Scientist: The target is a NIPSNAP family protein from an Oscillospiraceae bacterium, and the binder is a nanobody.

Target sequence: MMYEVRIYRAKEGKFDKICNRFSDGTLRIFEKLNIEVTDFWIDKNKGVLVYVCKFDDIADQAKKWGLFSGDPEWKDLKMKSEENGPLLESIESFNMERAPFFNSK

Starting nanobody: QVQLQESGGGLVQPGGSLTLSCAASGYLLSLKNMGWFRQAPGKENEGVAAIELVEGLETYADSVKGRFTISRDNAKDTVYLRMNSLKPEDTAIYYCASLKQVSLRPSDVRYWGQGTQVTVSS

Here is the predicted structure of the unmutated complex.
């Protein structure tokens, strides 16, 4: 069992649009592809989104991200949402494990 | 550790095209972000192009915009740099690199590939 945190920083003026892309499409595509999102947070003031995905192992991660990055619905969503330029300044991500000293709900 | 091996370098005439490949020895997607950097004789290392492998966020140096394209084939665990309209000033050793985020700064490189020579003869 492994986790991946993804940290998105929106370009100036694009925060609402990236949030809408997640709510109107990306999260449904994740659900279609069995990509489990365990947590999602935002910081409106800094234009940051943070979310955590859960995978069985590194092979499962590679398979599911391969399915997502090649998905025609995702490609269309990205293209349409970015017709006036990219929405994101940066993406940072790390593979992680659940901390043994903390029991989340 | 995932190993990075570049290929596809060579000699090409000005105005020509060349495609570089970077093969990963394990799952490319586990690397998160990849980039191409280059070092010309007597010059500092500079970022050329970078890509975030899941969403496909890309960035390019101004000097190569419209001429170079970074891409990947996740099934083959390979990243590409397609170089069109090559100029003598593109002559350099090109390095594939794993990045902690999409960036053209060498300070964001986690580790480097071996390098491949591209020579554009005038």
């Amino acid at each position: 069992m492994m986790y991946e945190v993804r940290i998105y920083r929106a370009k100036e003026g694009k925060f609402d649009k990236i949030c809408n892309r997640f709510s109107d499409g990306t999260l449904r595509i994740f659900e279609k592809l069995n990509i489990e999102v365990t947590d999602f947070w935002i910081d409106k003031n800094k234009g940051v989104l943070v979310y955590v995905c859960k995978f069985d192992d590194i092979a499962d991660q590679a398979k599911k991200w391969g399915l997502f990055s090649g998905d025609p619905e995702w490609k269309d969503l990205k293209m349409k949402s970015e017709e006036n330029g990219p929405l994101l300044e940066s993406i940072e991500s790390f593979n992680m494990e659940r901390a043994p000293f903390f029991n989340s709900k | 550790q995932v190993q990075l091996q570049e290929s596809g370098g060579g000699l090409v005439q000005p105005g020509g095209s060349l495609t570089l490949s970077c093969a990963a020895s394990g799952y490319l997607l586990s690397l998160k972000n990849m980039g191409w950097f280059r070092q010309a004789p007597g010059k500092e290392n500079e970022g050329v192009a970078a890509i975030e492998l899941v969403e496909g966020l890309e960035t390019y140096a101004d000097s190569v915009k419209g001429r170079f394209t970074i891409s990947r084939d996740n099934a083959k665990d390979t990243v590409y740099l397609r170089m069109n309209s090559l100029k003598p000033e593109d002559t350099a050793i090109y390095y594939c690199a794993s990045l902690k985020q999409v960036s053209l700064r060498p300070s964001d490189v986690r580790y480097w590939g071996q390098g491949t020579q591209v020579t554009v003869s005038s």

Where do they meet?

Colleague: At a site formed mainly by the target's helices and strands. The nanobody's CDR1 loop lies against target Ile58, Ala62 and Trp65, while CDR2 reaches target Arg6, Arg21, Leu88 and Ile91. Numbering is sequential along each chain, with no antibody scheme. Every structure and outcome here is a computed prediction, not a measurement.

Scientist: Take that nanobody as the working design. Does it help or harm to put glycine in place of Tyr27, alanine in place of Ser30, phenylalanine in place of Leu53 and valine in place of Gly56?

Colleague: It harms predicted binding. Tyr27 and Ser30 both rest on target Ile58, and their smaller replacements make no lasting contact. Val56 gains a backbone hydrogen bond to target Lys78, apparently too little compensation.

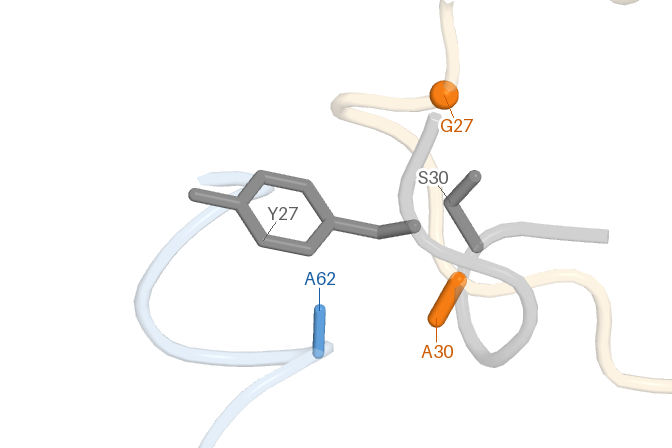
Glycine in place of Tyr27 and alanine in place of Ser30 near target Ala62, with the old binder overlaid on the new pose, old side chains gray, new ones orange and target residues blue. Dashes in these pictures mark polar contacts in a single prediction; the discussion ignores those that don't recur across predictions.

Scientist: Is binding preserved, improved or reduced with proline in place of Leu28 and leucine in place of Pro106?

Colleague: Improved, in the prediction, so this becomes the working design. Neither position steadily touches the target, before or after. Binder Leu29 gains target Ile58 and binder Leu53 gains target Ser69, while Tyr27 loses its packing. Proline may reshape CDR1, but the contacts don't settle the cause.

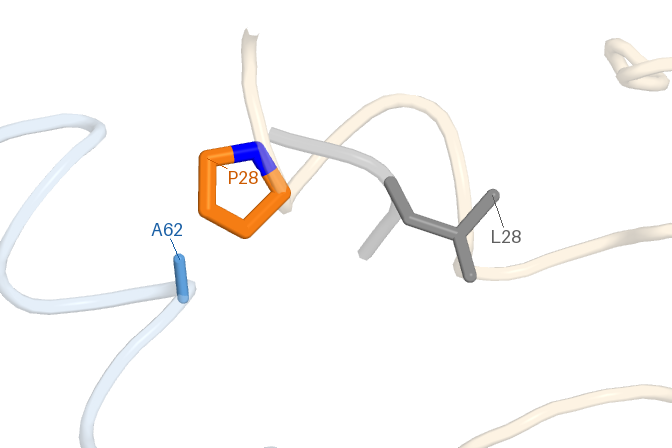
Proline in place of Leu28, near target Ala62.

Scientist: Would a mutant with isoleucine in place of Leu29, aspartate in place of Glu52 and lysine in place of Leu57 bind better or worse?

Colleague: Far worse, as modelled. Ile29 loses most of leucine's contact with the target helix, though Asp52 keeps the salt bridge to target Arg6. Lys57 brings a charge beside the target's nonpolar Leu88 and Ile91, which may be costly.

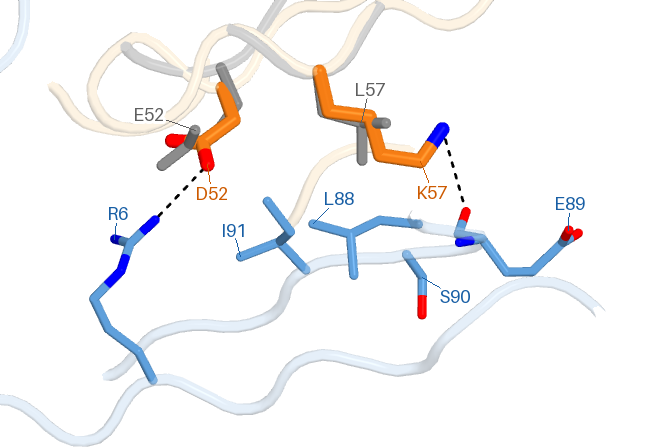
Lysine in place of Leu57 and aspartate in place of Glu52, with target Arg6, Leu88 and Ile91.

Scientist: Does lysine in place of Leu57, with methionine in place of Val102, tighten or loosen the modelled complex?

Colleague: It loosens it greatly. Lys57 hydrogen-bonds to the backbone of target Leu88 but gives up leucine's packing there, and Met102 only grazes target Ile91, where valine sits snugly. Either loss could matter.

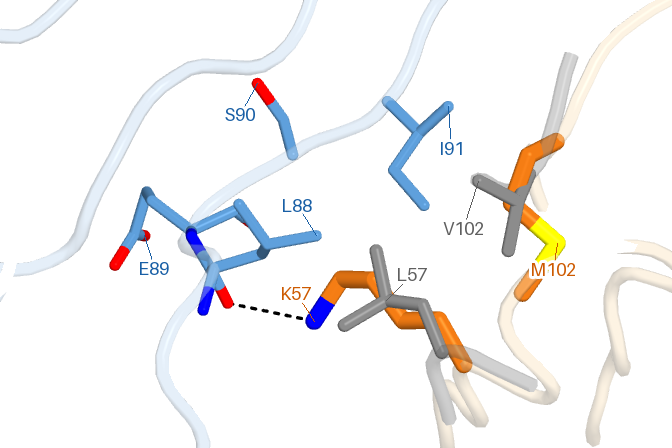
Lysine in place of Leu57 and methionine in place of Val102, with target Leu88 through Ile91.

Scientist: Tell me plainly whether methionine in place of Leu29, asparagine in place of Glu52 and isoleucine in place of Leu57 help or harm.

Colleague: They harm predicted binding badly. Neutral Asn52 cannot keep the salt bridge to target Arg6, although binder Glu55 switches there from target Arg21. Met29 leaves the target helix, and Ile57 loses target Ser90.

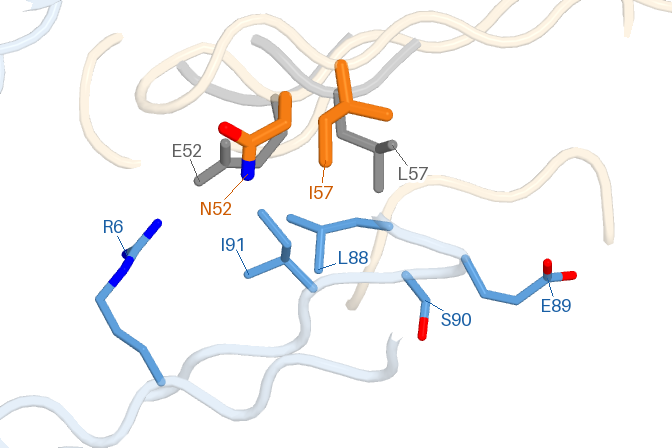
Isoleucine in place of Leu57 and asparagine in place of Glu52, with target Arg6, Ser90 and Ile91.

Scientist: What happens to binding with valine in place of Leu53, glutamine in place of Glu55, tyrosine in place of Leu57 and isoleucine in place of Val102?

Colleague: It is predicted to fall sharply. Gln55 forfeits the salt bridge to target Arg21, while Val53 and Ile102 only brush the target. Tyr57 adds hydrogen bonds to target Arg21 and Glu82, so extra hydrogen bonds need not mean a better design.

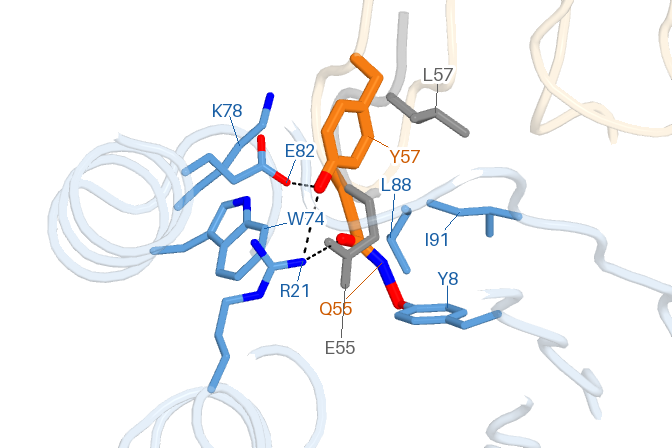
Glutamine in place of Glu55 and tyrosine in place of Leu57, with target Tyr8, Arg21 and Glu82.

Scientist: Would valine in place of Leu29 and serine in place of Leu57 do better or worse than the working design?

Colleague: Much worse, by prediction, and the nanobody shifts. Small, polar serine cannot cover target Leu88 and Ile91 as leucine does, and Val29 loses target Ile58 and Ala62. Packing suffers in both loops.

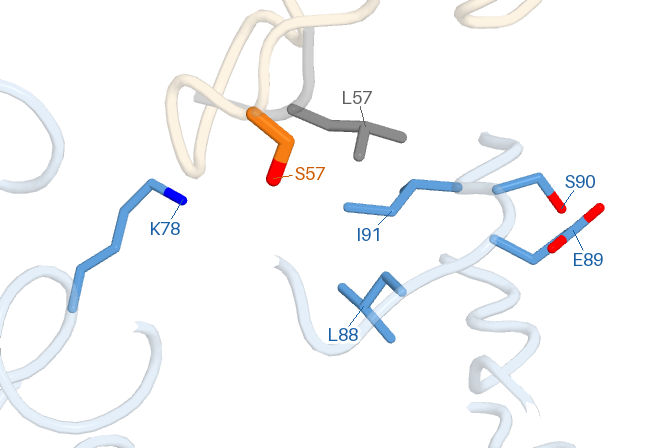
Serine in place of Leu57, with target Lys78, Leu88 and Ile91.

Scientist: Do glycine in place of Leu29 and asparagine in place of Lys32 tighten or loosen the complex?

Colleague: They loosen it in the model. Glycine has no side chain to lay against the target helix, and Asn32 turns a salt bridge with target Glu4 into a hydrogen bond.

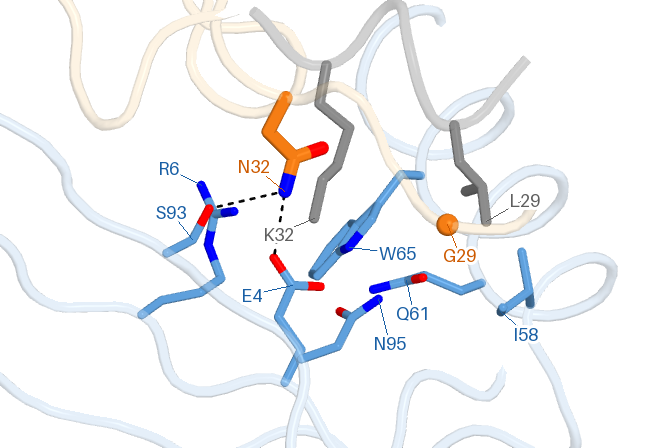
Asparagine in place of Lys32 and glycine in place of Leu29, with target Glu4, Ile58 and Gln61.

Scientist: Do proline in place of Ser30, arginine in place of Lys100 and glutamate in place of Asp108 help or harm?

Colleague: They help predicted binding, and all three join the working design. Ser30 has no stable contact, whereas proline's ring settles against target Ala62 and Gly66, small residues that leave it room. Arg100 only skims target Ser93 and Glu108 stays clear, so proline is the likeliest contributor, though no mutant isolates it.

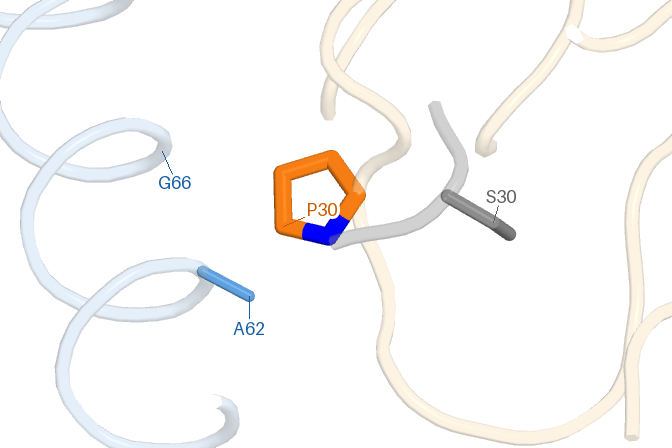
Proline in place of Ser30 near target Ala62 and Gly66, with the old binder overlaid on the new pose.

Scientist: Is binding preserved, improved or reduced with threonine in place of Glu52, arginine in place of Glu55 and phenylalanine in place of Leu57?

Colleague: Greatly reduced, in the prediction. The mutant cannot be placed reliably, so its contacts are unknown. Removing the acidic partners of target Arg6 and Arg21 while adding a positive charge plausibly contributes.

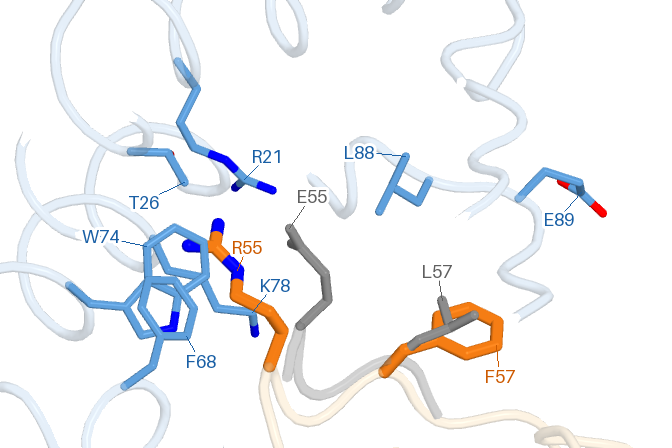
Arginine in place of Glu55 and phenylalanine in place of Leu57, overlaid on the earlier design's pose, with target Arg21, Trp74 and Leu88.

Scientist: Better or worse with isoleucine in place of Leu29, serine in place of Lys32 and valine in place of Leu53?

Colleague: Worse, as computed. Serine loses lysine's salt bridge to target Glu4 and its contacts with target Trp65 and Ser93. The shorter Val53 also lets go of Trp65, and Ile29 finds no steady partner.

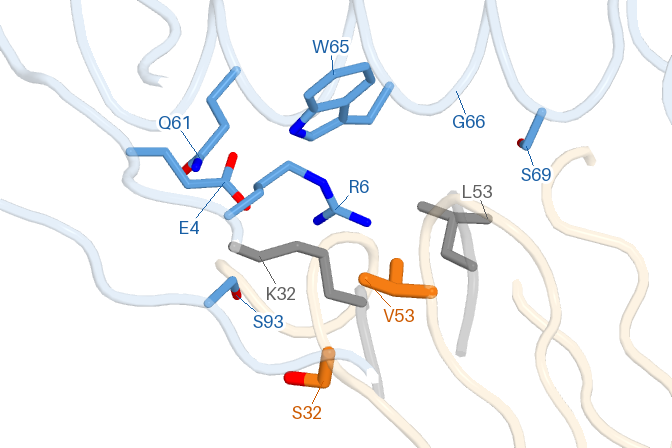
Serine in place of Lys32 and valine in place of Leu53, with target Glu4, Trp65 and Ser69.

Scientist: Do aspartate in place of Glu52, glutamine in place of Leu53 and tyrosine in place of Gln101 tighten or loosen things?

Colleague: The modelled complex loosens greatly. Tyr101 lies along target Glu92 to Phe94 but lacks glutamine's hydrogen bond to the Ser93 backbone. Gln53 loses target Ser69, while Asp52 still pairs with target Arg6. These changes don't fully explain so large a drop.

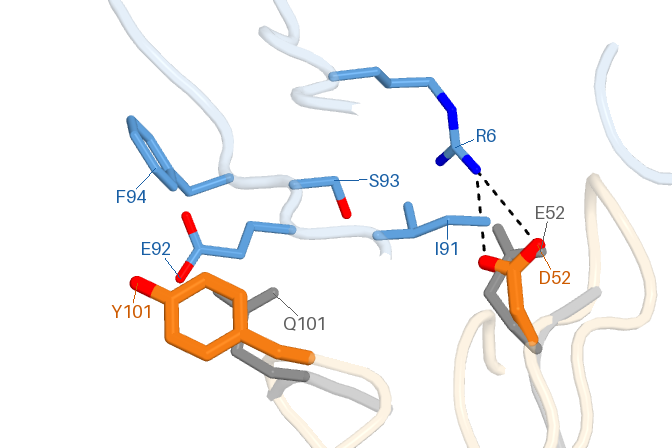
Tyrosine in place of Gln101 and aspartate in place of Glu52, with target Arg6 and Ile91 through Phe94.

Scientist: Does leucine in place of Lys32, with glutamate in place of Arg110, help or harm?

Colleague: It harms predicted binding. Leu32 gives up lysine's contacts, including the salt bridge to target Glu4, and position 110 stays off the target. Binder Leu31 gains target Gln61 and Ala62, but binder Leu53 loses target Ser69.

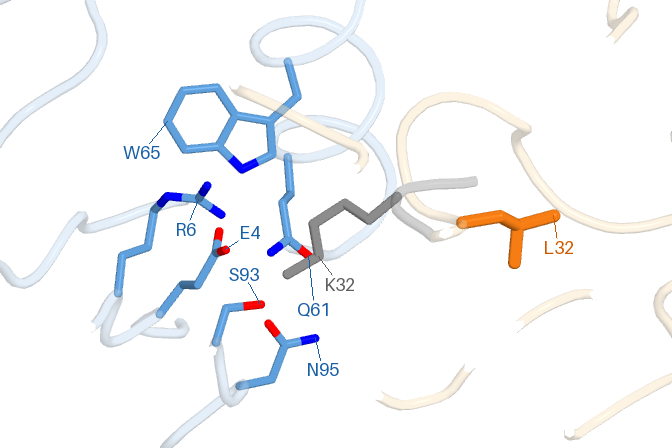
Leucine in place of Lys32, with target Glu4, Trp65 and Ser93.

Scientist: How does binding fare with phenylalanine in place of Tyr27, valine in place of Leu53, serine in place of Val54 and tyrosine in place of Arg100?

Colleague: It is reduced in the model. Ser54 hydrogen-bonds to target Arg6, but its hydroxyl probably suits the target's aromatic Trp65 and Phe68 less well than valine does. Val53 loses target Ser69, Phe27 gains target Ile58, and position 100 remains peripheral.

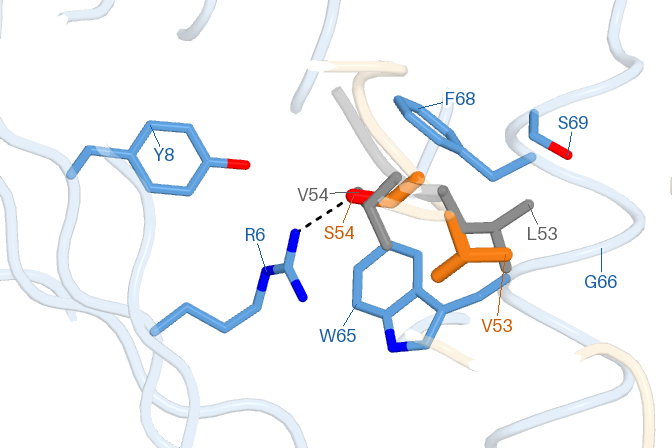
Serine in place of Val54 and valine in place of Leu53, with target Arg6, Trp65 and Phe68.

Scientist: Would leucine in place of Lys32, alanine in place of Leu53, aspartate in place of Glu55 and glutamate in place of Arg110 bind better or worse?

Colleague: Better, by prediction, and all four enter the working design. Asp55 gives up target Tyr8 and Trp74 but keeps the salt bridge to target Arg21, adding another, plus a backbone hydrogen bond, to target Lys78. Ala53 sheds packing, and Leu32 and Glu110 make no lasting contact. Since those last two edits fare worse as a pair, the gain depends on Ala53, Asp55 or both. The new charge pairing suggests aspartate.

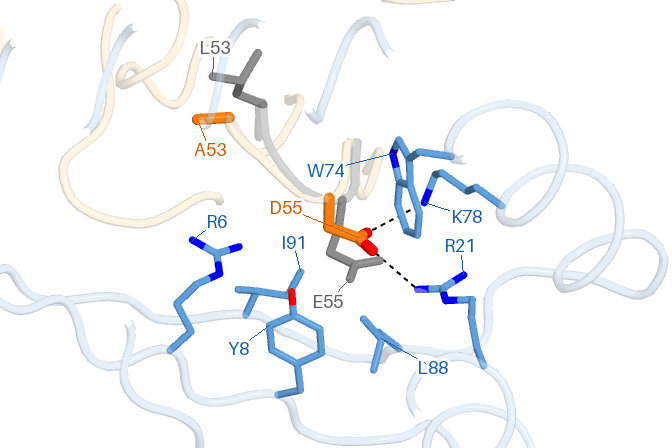
Aspartate in place of Glu55 and alanine in place of Leu53, with target Tyr8, Arg21 and Lys78.

Scientist: Is the complex tighter or looser with aspartate in place of Pro30, isoleucine in place of Val54 and aspartate in place of Gln101?

Colleague: Looser, as modelled. Asp101 loses the hydrogen bond to target Ser93 and sits near target Glu92, where like charges probably repel. Asp30 and Ile54 keep their predecessors' partners, but binder Asn74 loses its hydrogen bond to target Ser69.

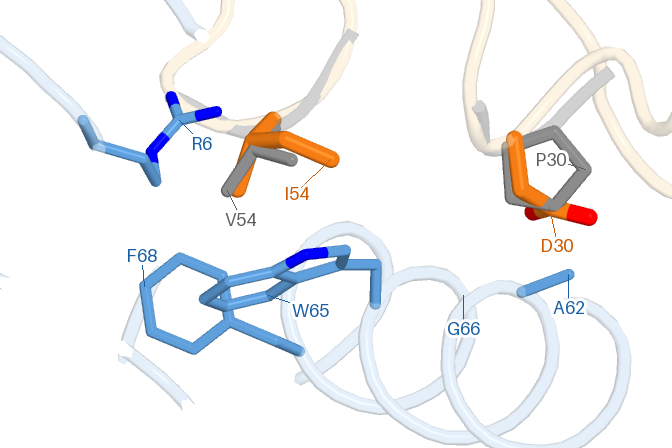
Isoleucine in place of Val54 and aspartate in place of Pro30, with target Trp65, Gly66 and Phe68.

Scientist: Do arginine in place of Leu31, glutamine in place of Glu52 and serine in place of Leu57 help or harm?

Colleague: They harm predicted binding severely, leaving no trustworthy arrangement to inspect. The edits remove the acid facing target Arg6 and the leucines covering target Trp65 and Ile91. Any of these could contribute.

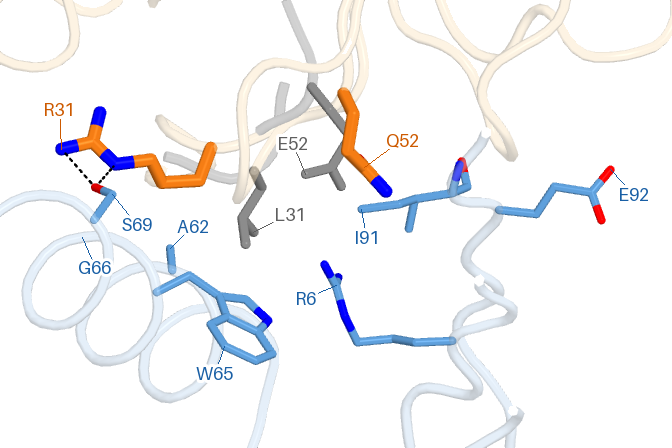
Arginine in place of Leu31 and glutamine in place of Glu52, with target Arg6, Trp65 and Ile91.

Scientist: Is binding preserved, improved or reduced with phenylalanine in place of Tyr27 and arginine in place of Leu31?

Colleague: Reduced, in the prediction. Arg31 hydrogen-bonds to target Gln61 but loses leucine's contact with target Trp65. Position 27 has little contact to lose, so the missing nonpolar packing at 31 seems the likelier cause.

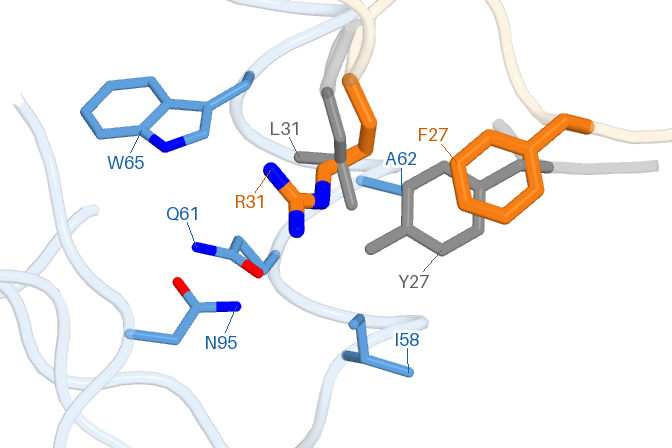
Arginine in place of Leu31 and phenylalanine in place of Tyr27, with target Ile58, Gln61 and Trp65.

Scientist: Would phenylalanine in place of Tyr27, glutamate in place of Leu31, arginine in place of Val54 and phenylalanine in place of Leu57 do better or worse?

Colleague: Far worse, as computed. Arg54 pairs with target Glu4 but sits near the target's positive Arg6 and loses Phe68. Glu31 loses target Gln61 and Trp65. Phe57 keeps leucine's partners and Phe27 stays clear, so charges at formerly nonpolar positions are a plausible cause.

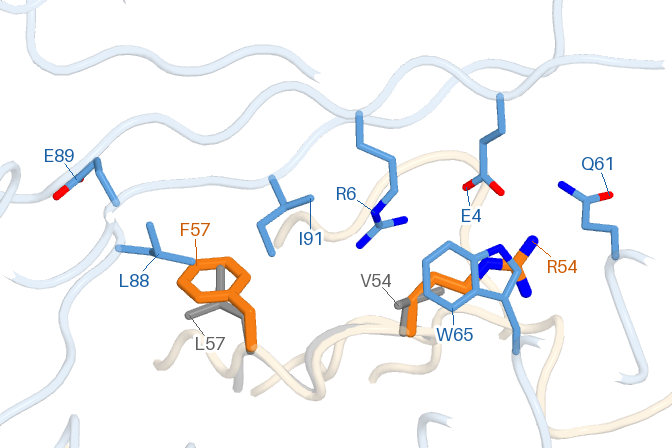
Arginine in place of Val54 and phenylalanine in place of Leu57, with target Glu4, Arg6, Trp65 and Ile91.

Scientist: Which design comes out best overall?

Colleague: The one carrying Pro28, Pro30, Leu32, Ala53, Asp55, Arg100, Leu106, Glu108 and Glu110. It is predicted to bind far better than the starting nanobody, with a confidently modelled interface.

Final sequence: QVQLQESGGGLVQPGGSLTLSCAASGYPLPLLNMGWFRQAPGKENEGVAAIEAVDGLETYADSVKGRFTISRDNAKDTVYLRMNSLKPEDTAIYYCASLRQVSLRLSEVEYWGQGTQVTVSS

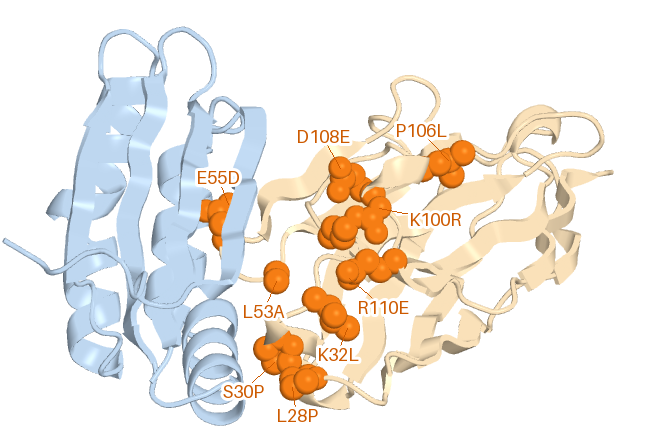
The whole final complex, with the target pale blue, the binder pale orange and side chains that differ from the start as orange spheres.

Scientist: So what does this target want from a binder?

Colleague: The predictions favor a CDR2 that combines acids with nonpolar side chains. Binder Glu52 pairs with target Arg6, and Asp55 with target Arg21 and Lys78. Binder Val54 fits against target Trp65 and Phe68, and Leu57 against target Leu88, Ser90 and Ile91. In CDR1, they favor Pro28, Pro30 and Leu31 lying on the target helix from Gln61 to Gly66. The binder's neutral amides, Asn74 and Gln101, add hydrogen bonds to target Ser69 and the Ser93 backbone.

They disfavor charge at binder position 31, polar or charged side chains at 54, losing the acid at 55, and adding one at 101. Every mutant that replaces Glu52 or Leu57 fares far worse, even with a similar side chain. Those edits always come with others, so the individual blame is inferred, but the predictions favor keeping both residues.